# Fitting a minibinder to a Streptomyces TetR family regulator

This site on a TetR family transcriptional regulator from Streptomyces poses a problem of mixed chemistry. Its mostly helical surface sets alanines, valines and leucines beside a histidine and charged side chains of both signs. A binder has to match the shape of the nonpolar surface while leaving the polar groups with partners or with access to water.

Target sequence: MHAAFGPPRCRGATTLPDEEARAAAAASLDVLREAARGCVEAGVLRPDADVDEITDTLWAAAHGVISLERGGHFPDGRGERRFRTLTRAAVNAFLP

Starting binder, 69 residues: MTEEEKKSYFAYLYAAAAYPAAVELGASEKQIKKIEEIFKEFKENPKPIYEDPEDIGVEILKILEEDEQ

Predicted structure:
């Protein structure tokens, strides 16, 4: 698992940055996908849930909160509260 | 499965959800390594007694708020 997310090397190298960025993004999504698969296999989420849908839904929820917080769109700076609310709501959609 | 085990699964899932977002939003190599350490520690020493499973994901958000070089 951790080997699939080997460190991306320097961005300033003469390599093709788009390929390295895509590989890093794909590896990080594999971590989330495997976590979702583990939850389904363990029965903590419904056994008939589509692992890719769980992955994409949770990724979208976390990405939205983190992106808006870093962009300064939450004037109170309470991204933690929004993260908790949104990710919990997303997981609830897949509970048994 | 015990409630503690369920919380451990959810804690890992919430943290894993923040991970690809951090990568896509350009977290530094240092921030990514701190996030990877959280995952490694959690897998090696699960803590099933979290009151809020989301707390691990919140730790990742705090890492992302650190200044970059």
């Amino acid at each position: 698992m951790h080997a699939a997310f080997g460190p991306p090397r320097c961005r300033g190298a003469t390599t093709l940055p788009d390929e390295e960025a895509r590989a890093a993004a794909a590896a990080s999504l594999d971590v989330l996908r495997e976590a979702a698969r583990g939850c389904v296999e363990a029965g903590v989420l419904r056994p008939d849930a589509d692992v890719d849908e769980i992955t994409d839904t949770l990724w979208a929820a976390a990405h939205g909160v983190i992106s808006l917080e870093r962009g300064g769109h939450f004037p109170d700076g309470r991204g933690e509260r929004r993260f908790r609310t949104l990710t919990r709501a997303a997981v609830n959609a897949f509970l048994p | 499965m015990t409630e503690e085990e369920k919380k451990s699964y959810f804690a890992y899932l919430y943290a894993a959800a923040a991970y690809p977002a951090a990568v896509e939003l350009g977290a530094s190599e240092k921030q990514i390594k701190k996030i990877e350490e959280i995952f490694k520690e959690f897998k090696e020493n699960p803590k099933p007694i979290y009151e809020d499973p989301e707390d691990i994901g919140v730790e990742i958000l705090k890492i992302l708020e650190e200044d970059e070089q």

The binder lays its first helix across the largely nonpolar part of the site, while its third helix meets a more charged region. Each round tests a mutation on the current lead, which at first is the starting binder. Every structure and binding effect here is a computed estimate, and none has been measured.

## Along the first helix

Round 1. Does Y12W, in the binder's first helix, help or harm binding?

Prediction: Neither, really, and the lead keeps Y12. The tyrosine rests against target A35, and the larger tryptophan also reaches target V31. Meanwhile, binder F39 loses touch with V31, and binder D52 loses its salt bridge to target R84. The gain and the losses may cancel.

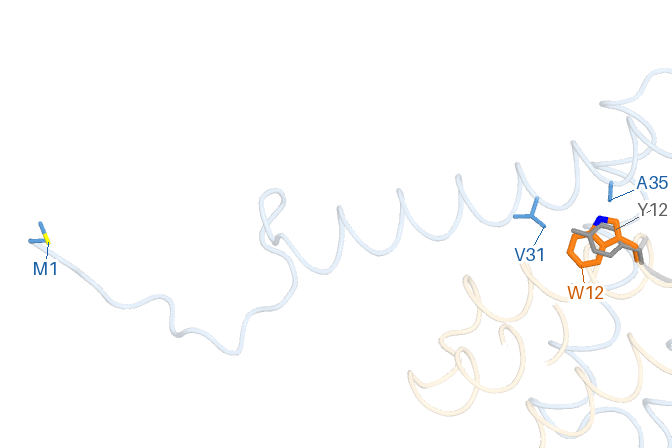
Y12W near target M1, V31 and A35, with the old side chain in gray, the new one in orange and target residues in blue. In every panel, a dashed line is a polar contact in that particular model; the text counts only contacts that most of the models share.

Round 2. Should F10L go into affinity maturation?

Prediction: Optional; modelled binding seems unaffected, and F10 stays. This first-helix phenylalanine touches target V44, V91 and L95, whereas leucine reaches only V44. Binder D52 and L61 also lose their respective contacts with target R84 and F83. The ring's extra reach appears to be dispensable.

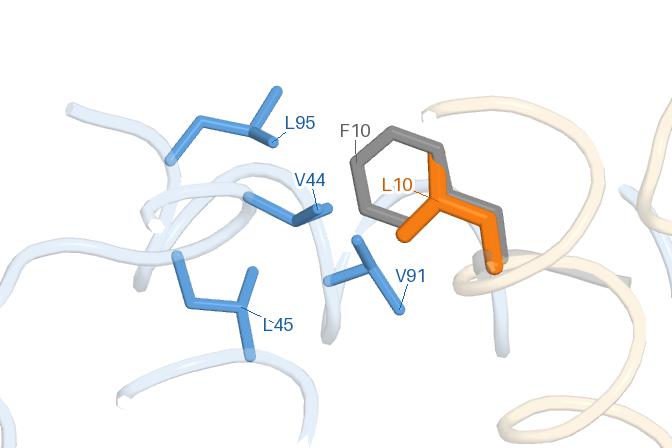
F10L with target V44, L45, V91 and L95.

Round 3. Is the E24D variant worth synthesizing for tighter binding?

Prediction: Probably not; computed binding looks unchanged, and E24 stays. Near the end of the first helix, glutamate lies against target H63. The shorter aspartate keeps that contact and adds a hydrogen bond to it, while binder A21 meets target A62. A new hydrogen bond may bring little when it replaces bonds to water.

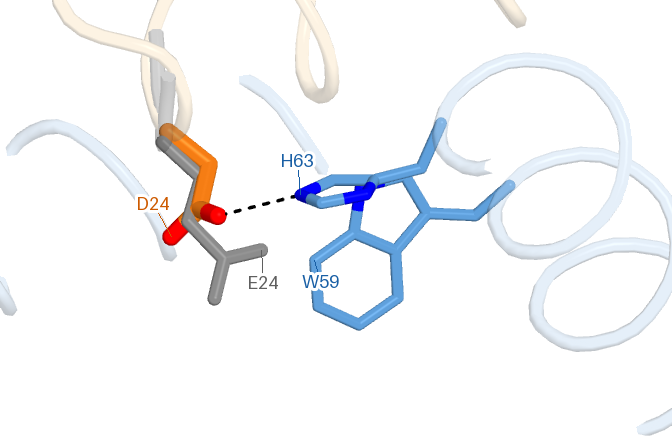
E24D beside target W59 and H63.

Round 4. Does P20A help or harm binding?

Prediction: It helps predicted binding, and the variant becomes the current lead. Proline, within the first helix, contacts target S28, L29, L32 and W59, while alanine keeps only S28 and L29. Around it, binder Y14 gains target L58, binder A21 gains target A62, and binder L25 forms a backbone hydrogen bond with target R70. Binder Y14 gives up target R88, and binder Y19 and F39 leave target V31.

Proline lacks the amide hydrogen that a regular helix uses, whereas alanine favors helices. A more regular helix may seat its other residues better, outweighing the lost contacts.

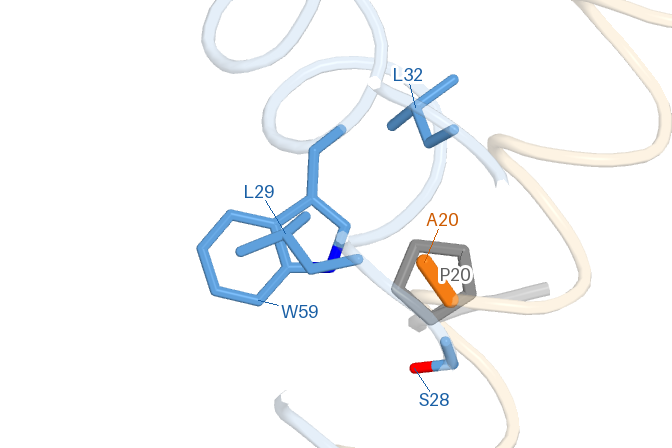
P20A with target S28, L29, L32 and W59.

Round 5. Should A17W be included in affinity maturation?

Prediction: No; it seems to undermine modelled binding severely, and the lead keeps A17. Alanine, midway along the first helix, faces target L32 and L58. Tryptophan retains them, extends to target A62, T87 and V91, and hydrogen bonds to the backbone of L58. Binder A21 and F39 gain contacts too, but binder K6, Y14 and A18 part from target V44, L58 and F83, respectively.

The bulky ring probably disturbs the seating of the helix. A side chain can touch more of the target and still make the overall fit poorer.

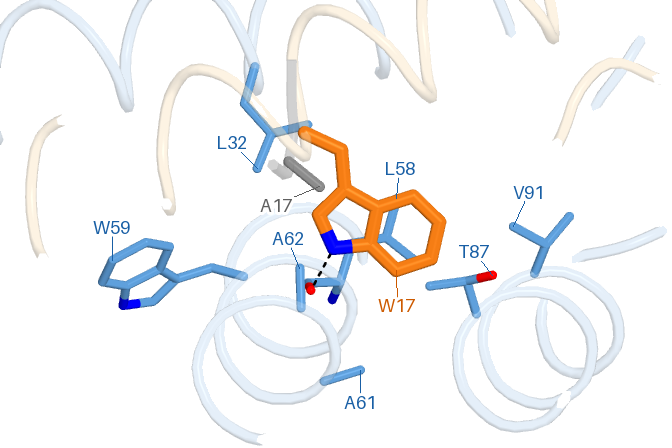
A17W among target L32, L58, W59, A62, T87 and V91.

Round 6. Is A16R worth making if the goal is tighter binding?

Prediction: Yes, likely worth it; computed binding improves, and the current lead now carries P20A and A16R. At this first-helix position, alanine and arginine both touch target V31 and L32. The only added contact is between binder L61 and target I66. Arginine's hydrocarbon stem may cover the nonpolar surface while its charged tip stays in water, but the contacts alone do not explain the gain.

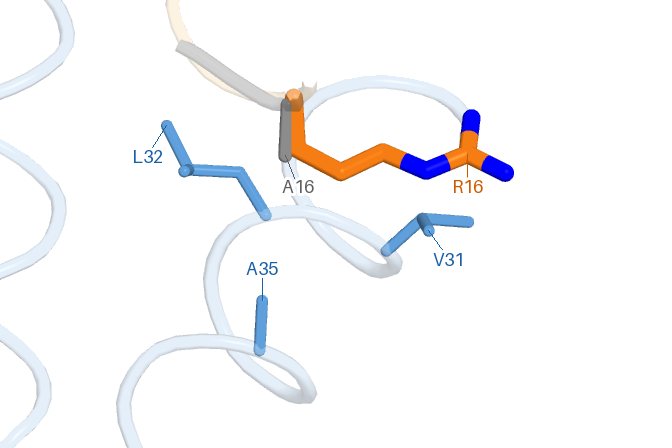
A16R beside target V31, L32 and A35.

## The loop at D52 and the first helix's contact face

Round 7. Does D52E help or harm binding?

Prediction: Neither is expected, so D52 stays. In the current lead, this residue in the loop before the third helix only grazes target R84 and R88. Glutamate offers the same charge on a longer arm, yet it engages the arginines no more closely.

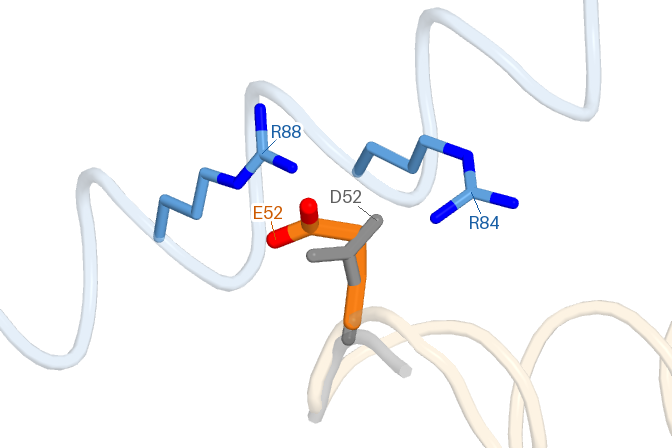
D52E near target R84 and R88.

Round 8. Does Y19F belong in affinity maturation?

Prediction: It is optional; predicted binding holds steady, and Y19 stays. Tyrosine leans on target S28 from the first helix, while phenylalanine, lacking the hydroxyl, makes no lasting contact with the target. The contact with S28 from this position therefore seems to contribute little.

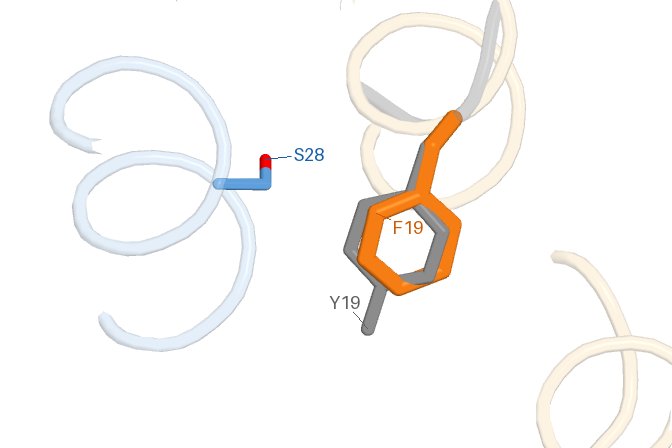
Y19F next to target S28.

Round 9. Would Y9M repay synthesis with tighter binding?

Prediction: Probably not; modelled binding looks much the same, and Y9 stays. Early in the first helix, tyrosine covers target G38, C39, A42 and V44. Methionine holds all but G38, and binder M1 loses target A42. A flexible nonpolar chain apparently serves this patch about as well as a ring.

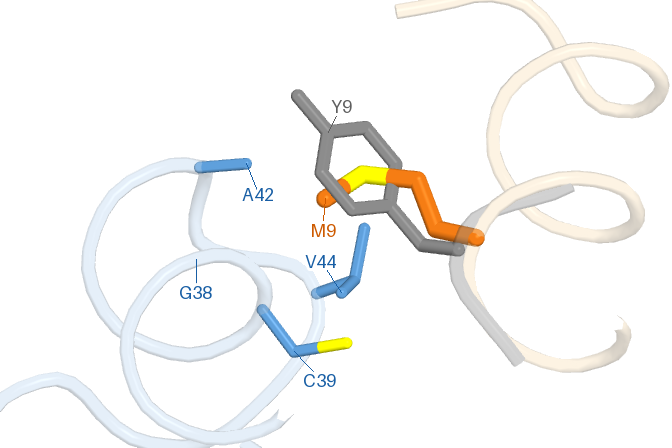
Y9M with target G38, C39, A42 and V44.

Round 10. Does E24D help or harm binding now that the lead carries P20A and A16R?

Prediction: Again neither, by the computed result, and E24 stays. In this lead, glutamate already touches target W59 and H63 and hydrogen bonds to H63. Aspartate does the same, which suggests that either chain length can reach the histidine.

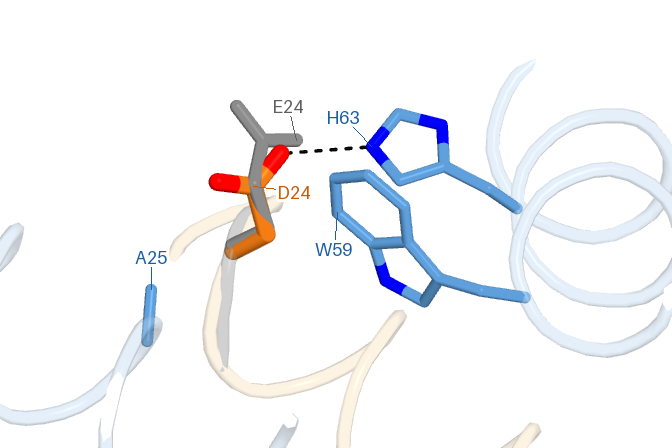
E24D with target A25, W59 and H63.

Round 11. Should L13K go into affinity maturation?

Prediction: No; it seems to weaken predicted binding greatly, and the lead keeps L13. From the first helix, leucine nestles among target A35, A36, C39 and L58. Lysine retains only A35, and the binder shifts on the target. Binder M1 and Y9 lose target A42, and Y9 also loses target G38. New contacts form from binder K7 to target L95 and from binder F10 to target L32 and A36.

The likely cause is the cost of burying a charge in a nonpolar hollow with no acidic partner. Position 16 may accept its arginine because the charge there can reach water.

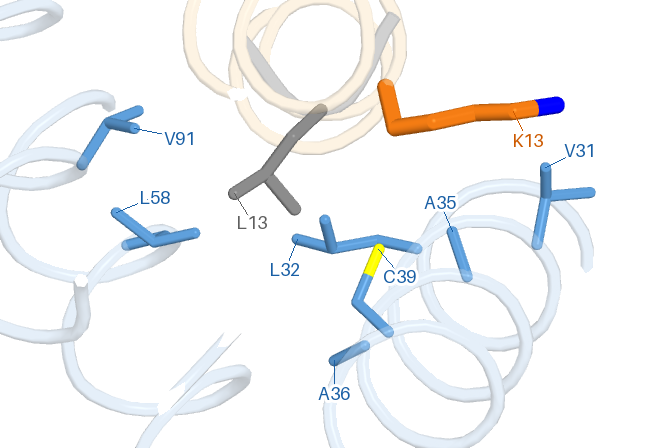
L13K among target V31, L32, A35, A36, C39, L58 and V91.

Round 12. Is K6R worth synthesizing for a tighter binder?

Prediction: Probably not; expected binding is about the same, and K6 stays. Near the start of the first helix, lysine and arginine both lie against V44 in a target loop. Valine offers no partner for a charge, so the contact probably relies on their similar hydrocarbon stems.

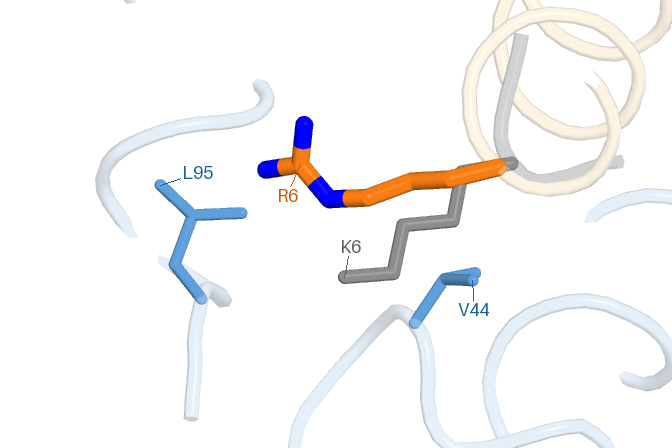
K6R near target V44 and L95.

## The third helix and the rim at target V44

Round 13. Does E65D help or harm binding?

Prediction: Neither, as modelled, and E65 stays. This third-helix glutamate sits against target E69, placing negative charges close together. Aspartate is shorter but remains in contact with E69, so any repulsion presumably persists.

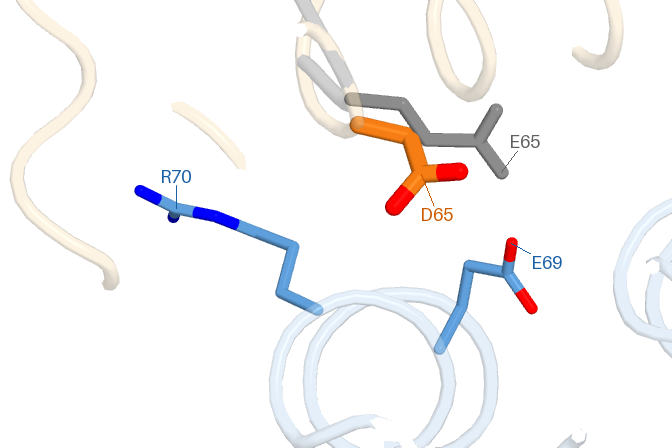
E65D beside target E69 and R70.

Round 14. Should affinity maturation take up E54Y?

Prediction: No; it seems to undermine computed binding, and the lead keeps E54. This third-helix glutamate lies along target R84 and R88 and forms salt bridges with them. Tyrosine still touches the arginines but, being neutral, loses the bridges. Charge pairing appears to matter here beyond simple contact.

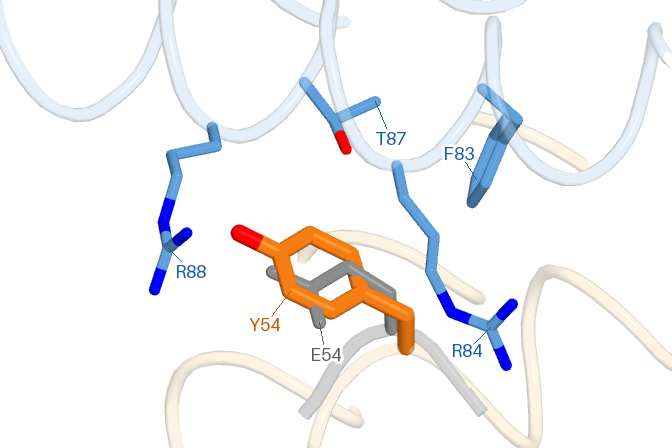
E54Y with target F83, R84, T87 and R88.

Round 15. Is the K6E variant worth making for tighter binding?

Prediction: Probably not; predicted binding looks unchanged, and K6 stays. Glutamate reverses the charge at this first-helix position but touches target V44 just as lysine does. With lysine, arginine and glutamate all faring alike, the sign of the charge seems unimportant here.

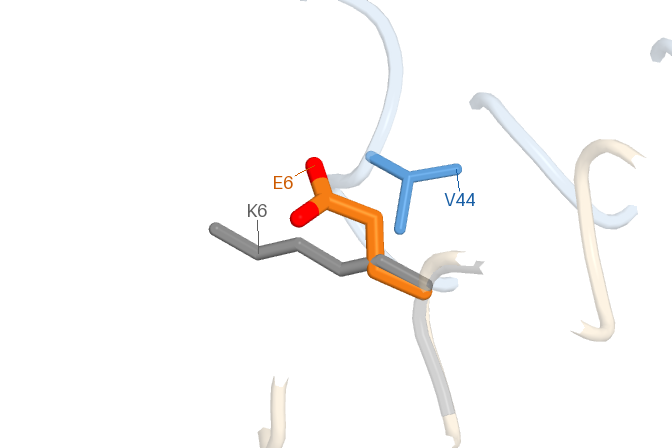
K6E next to target V44.

Round 16. Does E65F help or harm binding?

Prediction: Neither, really; modelled binding is similar, and E65 stays. Phenylalanine removes the like-charge pairing with target E69 and spreads over target V65, I66, E69 and G79. Binder L61 gains target V65, and binder L64 forms a backbone hydrogen bond with target R70. However, binder K6, A18 and L25 lose target V44, F83 and S67, respectively. Gains on the third helix may be offset by losses on the first.

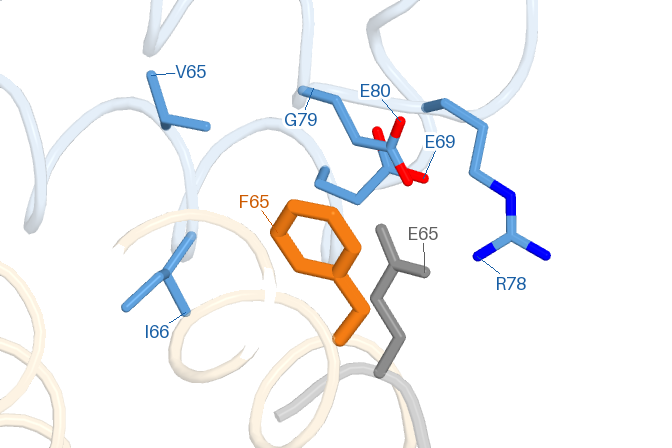
E65F among target V65, I66, E69, R78, G79 and E80.

## The whole interface

The best design combines P20A and A16R. It is predicted to bind far better than the starting binder, and its interface is modelled with confidence.

Final binder sequence: MTEEEKKSYFAYLYARAAYAAAVELGASEKQIKKIEEIFKEFKENPKPIYEDPEDIGVEILKILEEDEQ

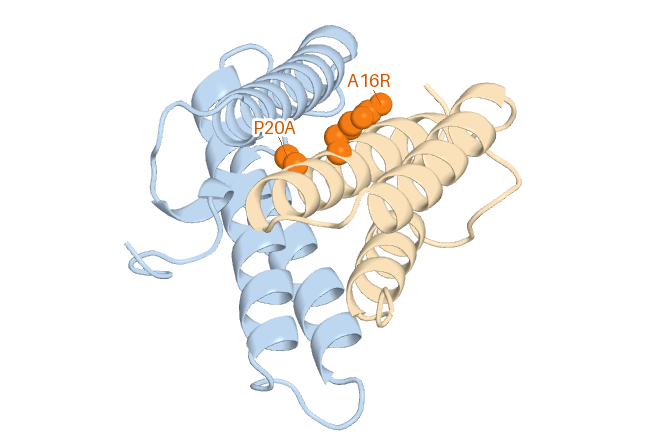
The whole final complex, with the target in pale blue, the binder in pale orange and the side chains from A16R and P20A as orange spheres.

The predictions favor a regular first helix lying close against the target's nonpolar surface. On the binder, that means a nonpolar side chain such as leucine at 13, a small one at 17, and alanine over proline at 20. Arginine is preferred to alanine at 16, beside target V31 and L32, though the reason is uncertain. On the third helix, they favor an acidic residue at 54 to pair with target R84 and R88.

Binder positions 6, 9, 10, 12, 19, 24, 52 and 65 tolerate the substitutions tried, with no predicted gain even where contacts are added. The changes to avoid, on these predictions, are a charge in the hollow at 13, a bulky ring at 17 and the loss of the negative charge at 54.